# A nanobody against a DUF86 domain-containing protein

An isoleucine on one of the target's helices sat amid the binding site, with alanines and a proline nearby and a glutamate-bearing helix alongside. The target was a DUF86 domain-containing protein from Pseudomonadota, possibly a single domain of it, and the binder was a nanobody. All structures and effects described here came from a structural model and, however plausible, have not been checked by experiment.

Target sequence: MARKVDHTLHDILEAIERVESVTSGKTLAEFEASWQLRYIVQRAIEIISEASRRIPAELQAAHPEIPWRKVMAIGNVLRHEYHGLSDKVIWGVVIDELPKLKIAIAAIASMLEK

Starting nanobody: QVKLEESGGGLVQAGRSLRLSCAASEHDPRISVKGWFRQAPGKERESVAVISVGNGVTSYADSVKGRFTISRDNAKKTLYLQMNSLKPEDTAVYYCAAINTKRLGSDSWGQGTQVTVSS

Predicted structure:
């Protein structure tokens, strides 16, 4: 149980770090101009959302500092409302939300591995 | 592994301030997140404040937002926690950690410093 959770948390971190790798130094305009970049980012966000659903409810309840419902929901929104979502909203997730999620998840993973 | 040494703990009256320091033995480019954690008697360890090494983004526990500030001095390889408006419920052993997000089990932890807030 705990070892499986550790790997799920690590998968979330890896996906965030891959987004950081491809978006580093990029602007919103560059994101809007590159279908390849948008594809990578959207897929990575879906992976993060899907993995978050595998986190046991008990662990989620113990860490309310993470907005678990929002994280779990964003992948579903991307799949069903892609044509309606603006690139600005997706970019906002990359710039504002993923960095905060990364450090919160890293803290949880570190405490569980101790 | 990086060795971490906390200092600055002690006994203080409620409403007062303390500043914790965490000195690192060396720079480690594999460390991507640093933070302060605490454990009160009979309770589980909890995250207090964390900071991203790369971009400086911070996250705080709700219970300390507006009162505590994490910061760093890269030249001194030192992480700080400024703790203002201290409350008795802040009483705990405070730990510093350096986290490698790319490798499981490679994080470094200090031995802790006691903070006791009297009412």

Numbering runs sequentially along each chain, with no antibody scheme. Residues belong to the binder unless marked as the target's. Each step was compared with the parent sequence, the best design up to then.

## CDR2 and CDR3 contacts

The mutation V57T was predicted to weaken binding. In CDR2, V57 had rested against target P99 and K100, whereas the threonine variant could not be placed reliably. Threonine has nearly valine's shape, so its hydroxyl was probably a poor match for this nonpolar contact.

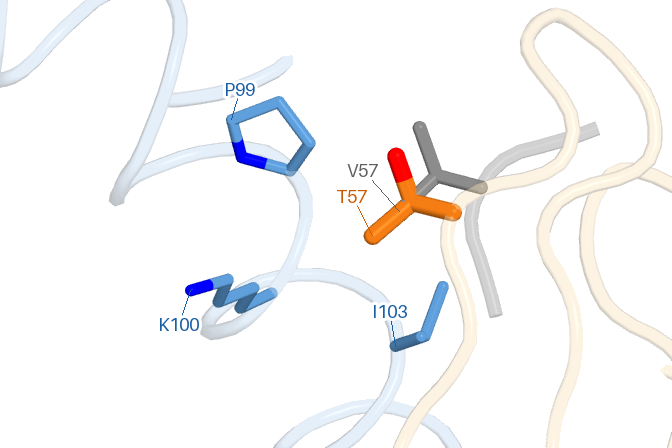
V57T near target P99, K100 and I103, with the old side chain gray, the new one orange and target residues blue. Each close-up shows one of several predicted models, with close polar atoms joined by dashes; only those that persist from model to model count as bonds in the text.

Together, G54R, K102R and D107S were expected to enhance affinity, and they entered the parent sequence. R54 reached from CDR2 to form a salt bridge with target E20. In CDR3, R102 added a salt bridge to the lysine's contact with target E17, and L104 gained packing against target A109. S107 gave up a hydrogen bond to target S110 but removed a negative charge near target E113. Better charge matching may explain the gain, though no single mutation could be credited.

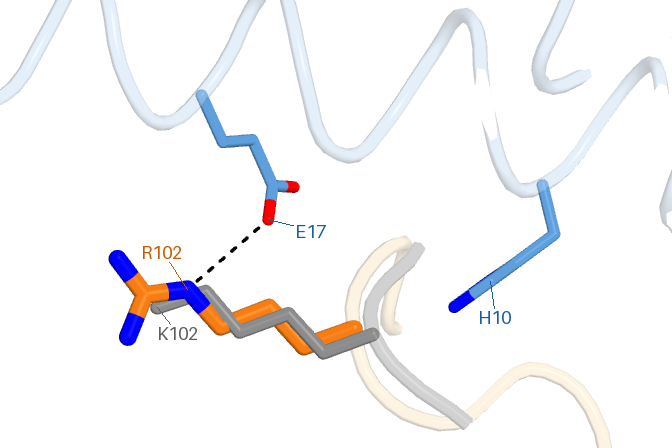
K102R with target H10 and E17.

The next step combined V57Y, I99W and R102K and was predicted to weaken binding greatly. V57 had been touching target P99, K100 and I103, I99 of CDR3 had lain against target A106 and S110, and R102 had paired with target E17. No dependable binding pose remained, perhaps because the aromatic rings were too large for such close contacts.

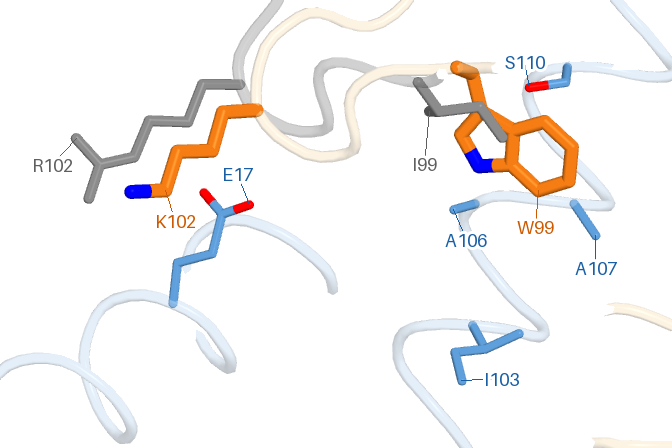
I99W and R102K with target E17, I103, A106, A107 and S110.

T58I with G105N left predicted affinity about the same, so the parent sequence stayed. Position 58 only grazed target I103 with either side chain. N105 lost the glycine's backbone hydrogen bond to target E113, suggesting that this bond was dispensable.

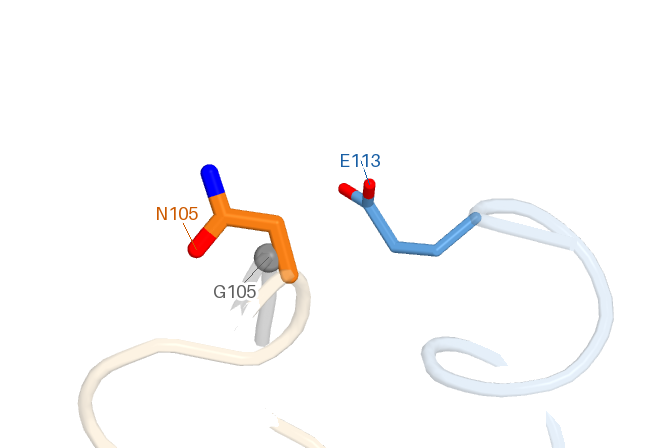
G105N beside target E113.

## CDR1 and its neighbours

A large loss of affinity was expected from S32A, V33A and S59A together. In CDR1, S32 had brushed target K102 and V33 had covered target I103 and A106, while S59 of CDR2 also met target I103. The variant had no convincing pose, possibly because trimming these side chains left that isoleucine poorly enclosed.

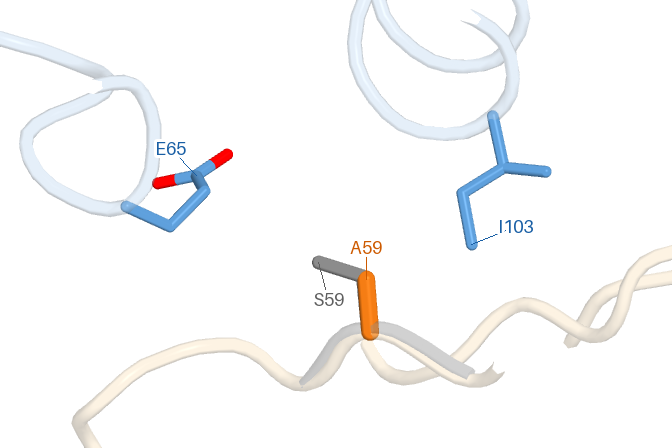
S59A with target E65 and I103, the variant laid onto the earlier design's pose.

S32G, S52E and R102D were predicted to weaken binding sharply, again leaving the pose uncertain. The serines had made only glancing contacts, S32 with target K102 and S52 with target I103. Aspartate in place of R102 could have repelled target E17, and E52 would have brought a charge close to a nonpolar surface.

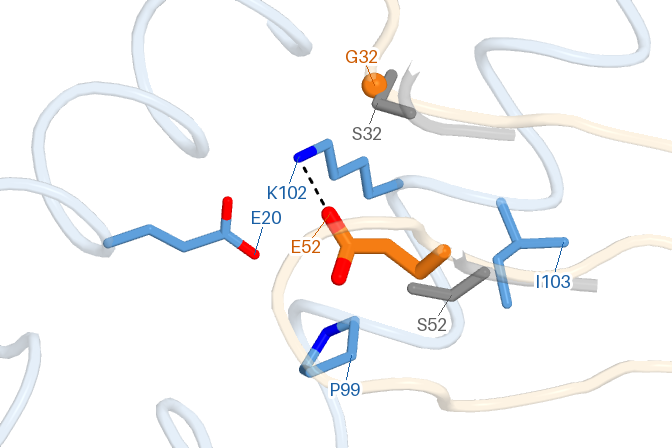
S52E and S32G with target E20, P99, K102 and I103.

## The CDR3 loop

R103N made little difference to predicted binding and was not kept. Neither side chain held a steady target contact in this loop arrangement. The backbone hydrogen bond from G105 to target E113 disappeared, again without evident cost.

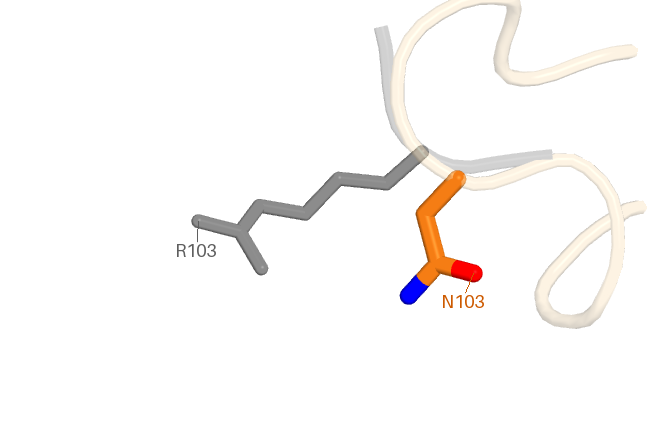
R103N, with no target residue close enough to be drawn.

Affinity was also expected to hold roughly level with S52A, R102H and L104T, which were set aside. A52 skimmed target I103 as the serine had, and H102 still touched target E17 but without the salt bridge. T104 exchanged the leucine's packing on target A109 and E113 for light contact with target H10 and E113. Two gains may have offset these losses: S107 hydrogen-bonded to target E113, and framework W109 met target M111.

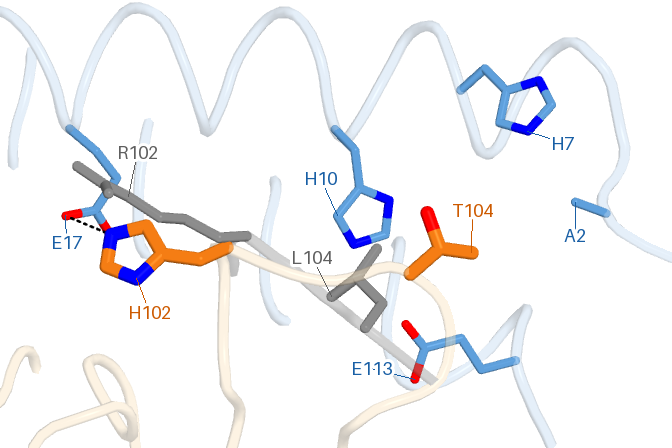
L104T and R102H with target A2, H7, H10, E17 and E113, the old binder laid onto the new pose.

## The face around target I103 and A106

Pairing N55W with S59Y was predicted to weaken binding severely. N55 had lain at the fringe of target P99 and S59 against target I103. With large rings at both CDR2 positions no reliable complex emerged, which suggested crowding by one or both.

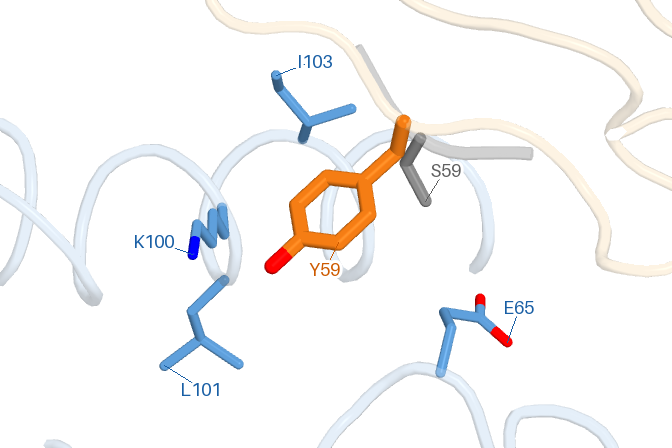
S59Y with target E65, K100, L101 and I103.

V33F, S59Y and R102Y together were expected to reduce affinity greatly. They put aromatic rings where V33 had met target I103 and A106, S59 target I103, and R102 target E17. The pose became uncertain, plausibly from excess bulk, although the three effects could not be separated.

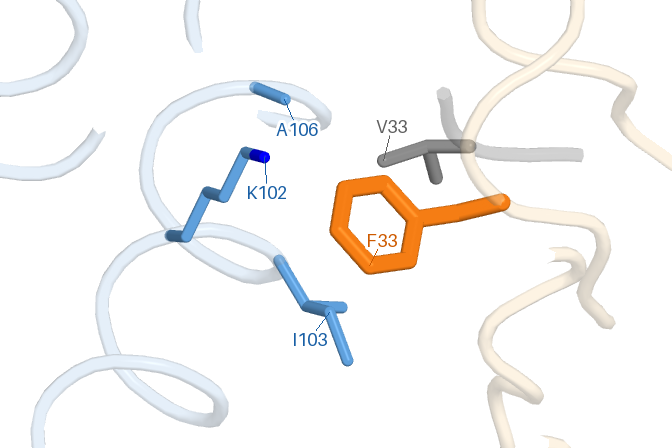
V33F with target K102, I103 and A106.

On its own, V57A was predicted to weaken binding substantially. Alanine still reached target P99 but lost the valine's contacts with target K100 and I103. Taken with the threonine result, this suggested that the position needed both valine's reach and its nonpolar surface.

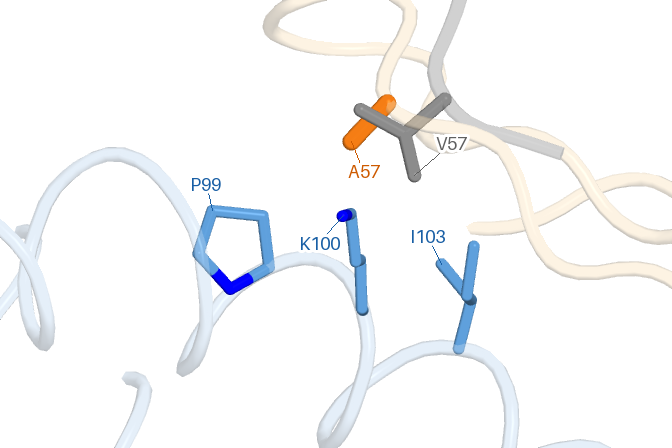
V57A with target P99, K100 and I103.

For S52N with I99L, the expectation was a steep drop in affinity. S52 had been just within reach of target I103 and I99 had fitted against target A106 and S110, but the variant found no trustworthy pose. Leucine's different branching may have spoiled that fit, or asparagine may have crowded position 52.

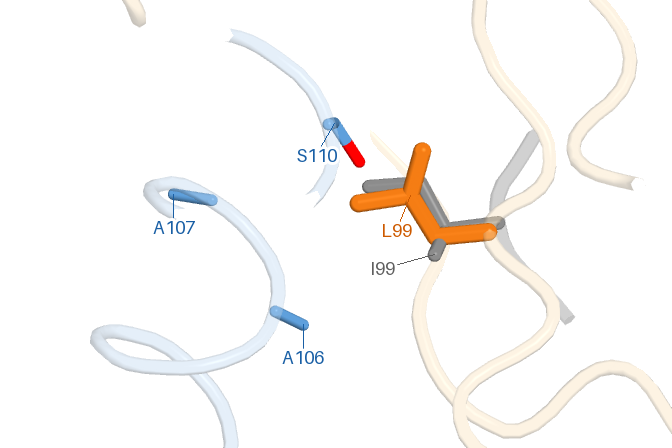
I99L with target A106, A107 and S110.

V33F alone was predicted to weaken binding drastically. The valine's seat on target I103 and A106 gave way to an unresolved pose. This mutation was therefore damaging even without S59Y and R102Y, probably because the ring had no room against the helix.

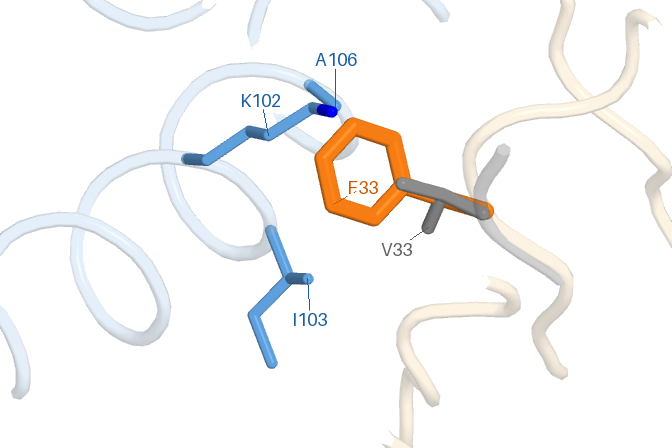
V33F with target K102, I103 and A106, the variant laid onto the earlier design's pose.

The CDR2 mutation V50I was expected to reduce affinity. Isoleucine kept the valine's contact with target I103 and added one with target A107. The contacts did not explain the loss, though the extra carbon may have strained a snug fit.

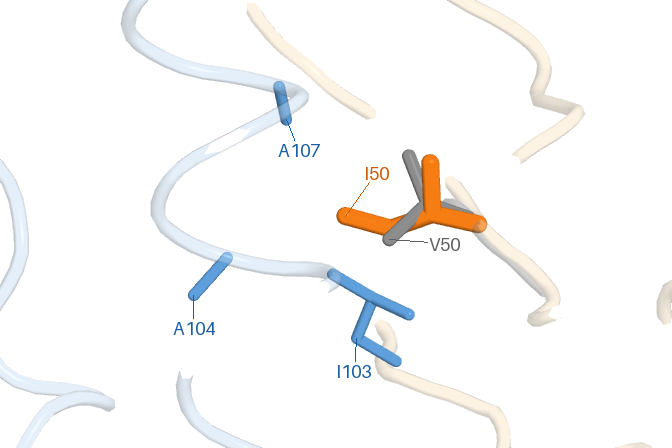
V50I with target I103, A104 and A107.

Weaker binding was predicted for R54K with I99V. K54 lost the salt bridge to target E20 and only brushed that residue and target S24. The shorter V99 withdrew from target A106 and scarcely reached target S110. Either loss could have outweighed a new hydrogen bond from S107 to target E113.

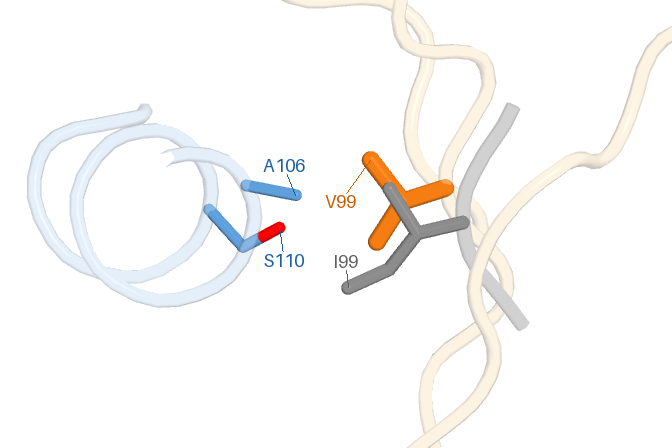
I99V with target A106 and S110.

## The rim of the site

R102G was predicted to strengthen binding and joined the parent sequence. Glycine gave up the salt bridge to target E17, and its backbone hydrogen-bonded to target H10. The previously unengaged R103 now lay against target H10 and formed salt bridges with target D11 and E14, while L104 left target A109 and G105 lost its bond to target E113. Glycine's flexibility probably let CDR3 settle into a better arrangement.

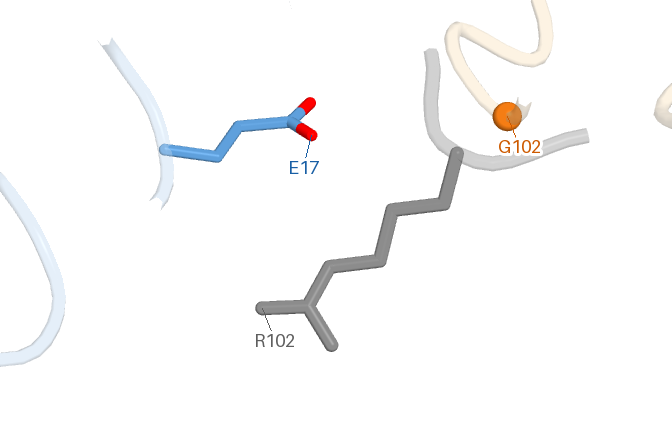
R102G with target E17.

With N55I and S106K, affinity was expected to rise, and both were kept. I55 settled onto target P99, which the asparagine had only grazed, while position 106 stayed marginal to target E113. S32 gained a hydrogen bond to target K102, although R54 lost its salt bridge to target E20 and W109 its packing on target M111. The nonpolar contact with proline was a plausible source of the gain, but neither mutation was tested alone.

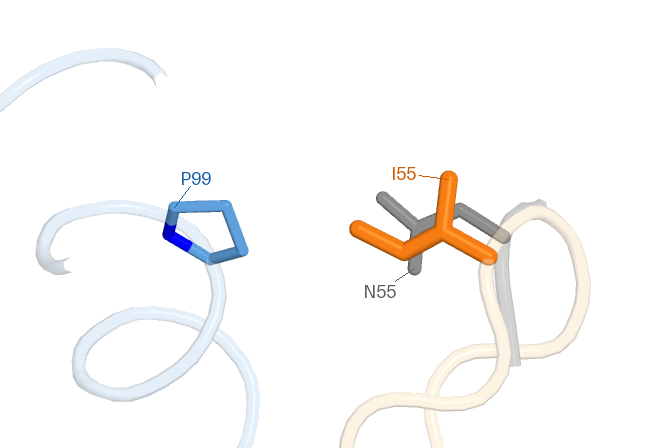
N55I with target P99.

## The complex

The best design differed from the start by G54R, N55I, K102G, S106K and D107S. It was predicted to bind far more strongly, with a confidently modelled interface.

Final nanobody: QVKLEESGGGLVQAGRSLRLSCAASEHDPRISVKGWFRQAPGKERESVAVISVRIGVTSYADSVKGRFTISRDNAKKTLYLQMNSLKPEDTAVYYCAAINTGRLGKSSWGQGTQVTVSS

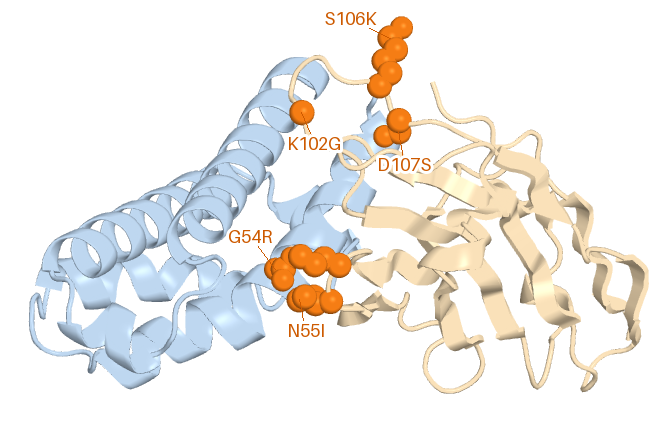
The whole final complex, with the target pale blue, the binder pale orange and side chains that differ from the start as orange spheres.

## What the target wants

The predictions favored a close, mostly nonpolar fit along the target helix from P99 to M111. Compact V33, V50, V57 and S59 surrounded target I103, I99 covered target A106 and S110, and I55 met target P99. Framework F37, S47 and W109 completed this face but were never varied.

On the other helix, the predictions favored glycine at 102 with arginine at 103 reaching target D11 and E14, while T101 hydrogen-bonded to target E17. The best design also had neutral serine at 107 beside target E113.

The predictions argued against extra bulk at 33 or 50 and against a smaller or polar residue at 57. Every variant that replaced I99 or S59 also fared worse, though always in combination with other mutations.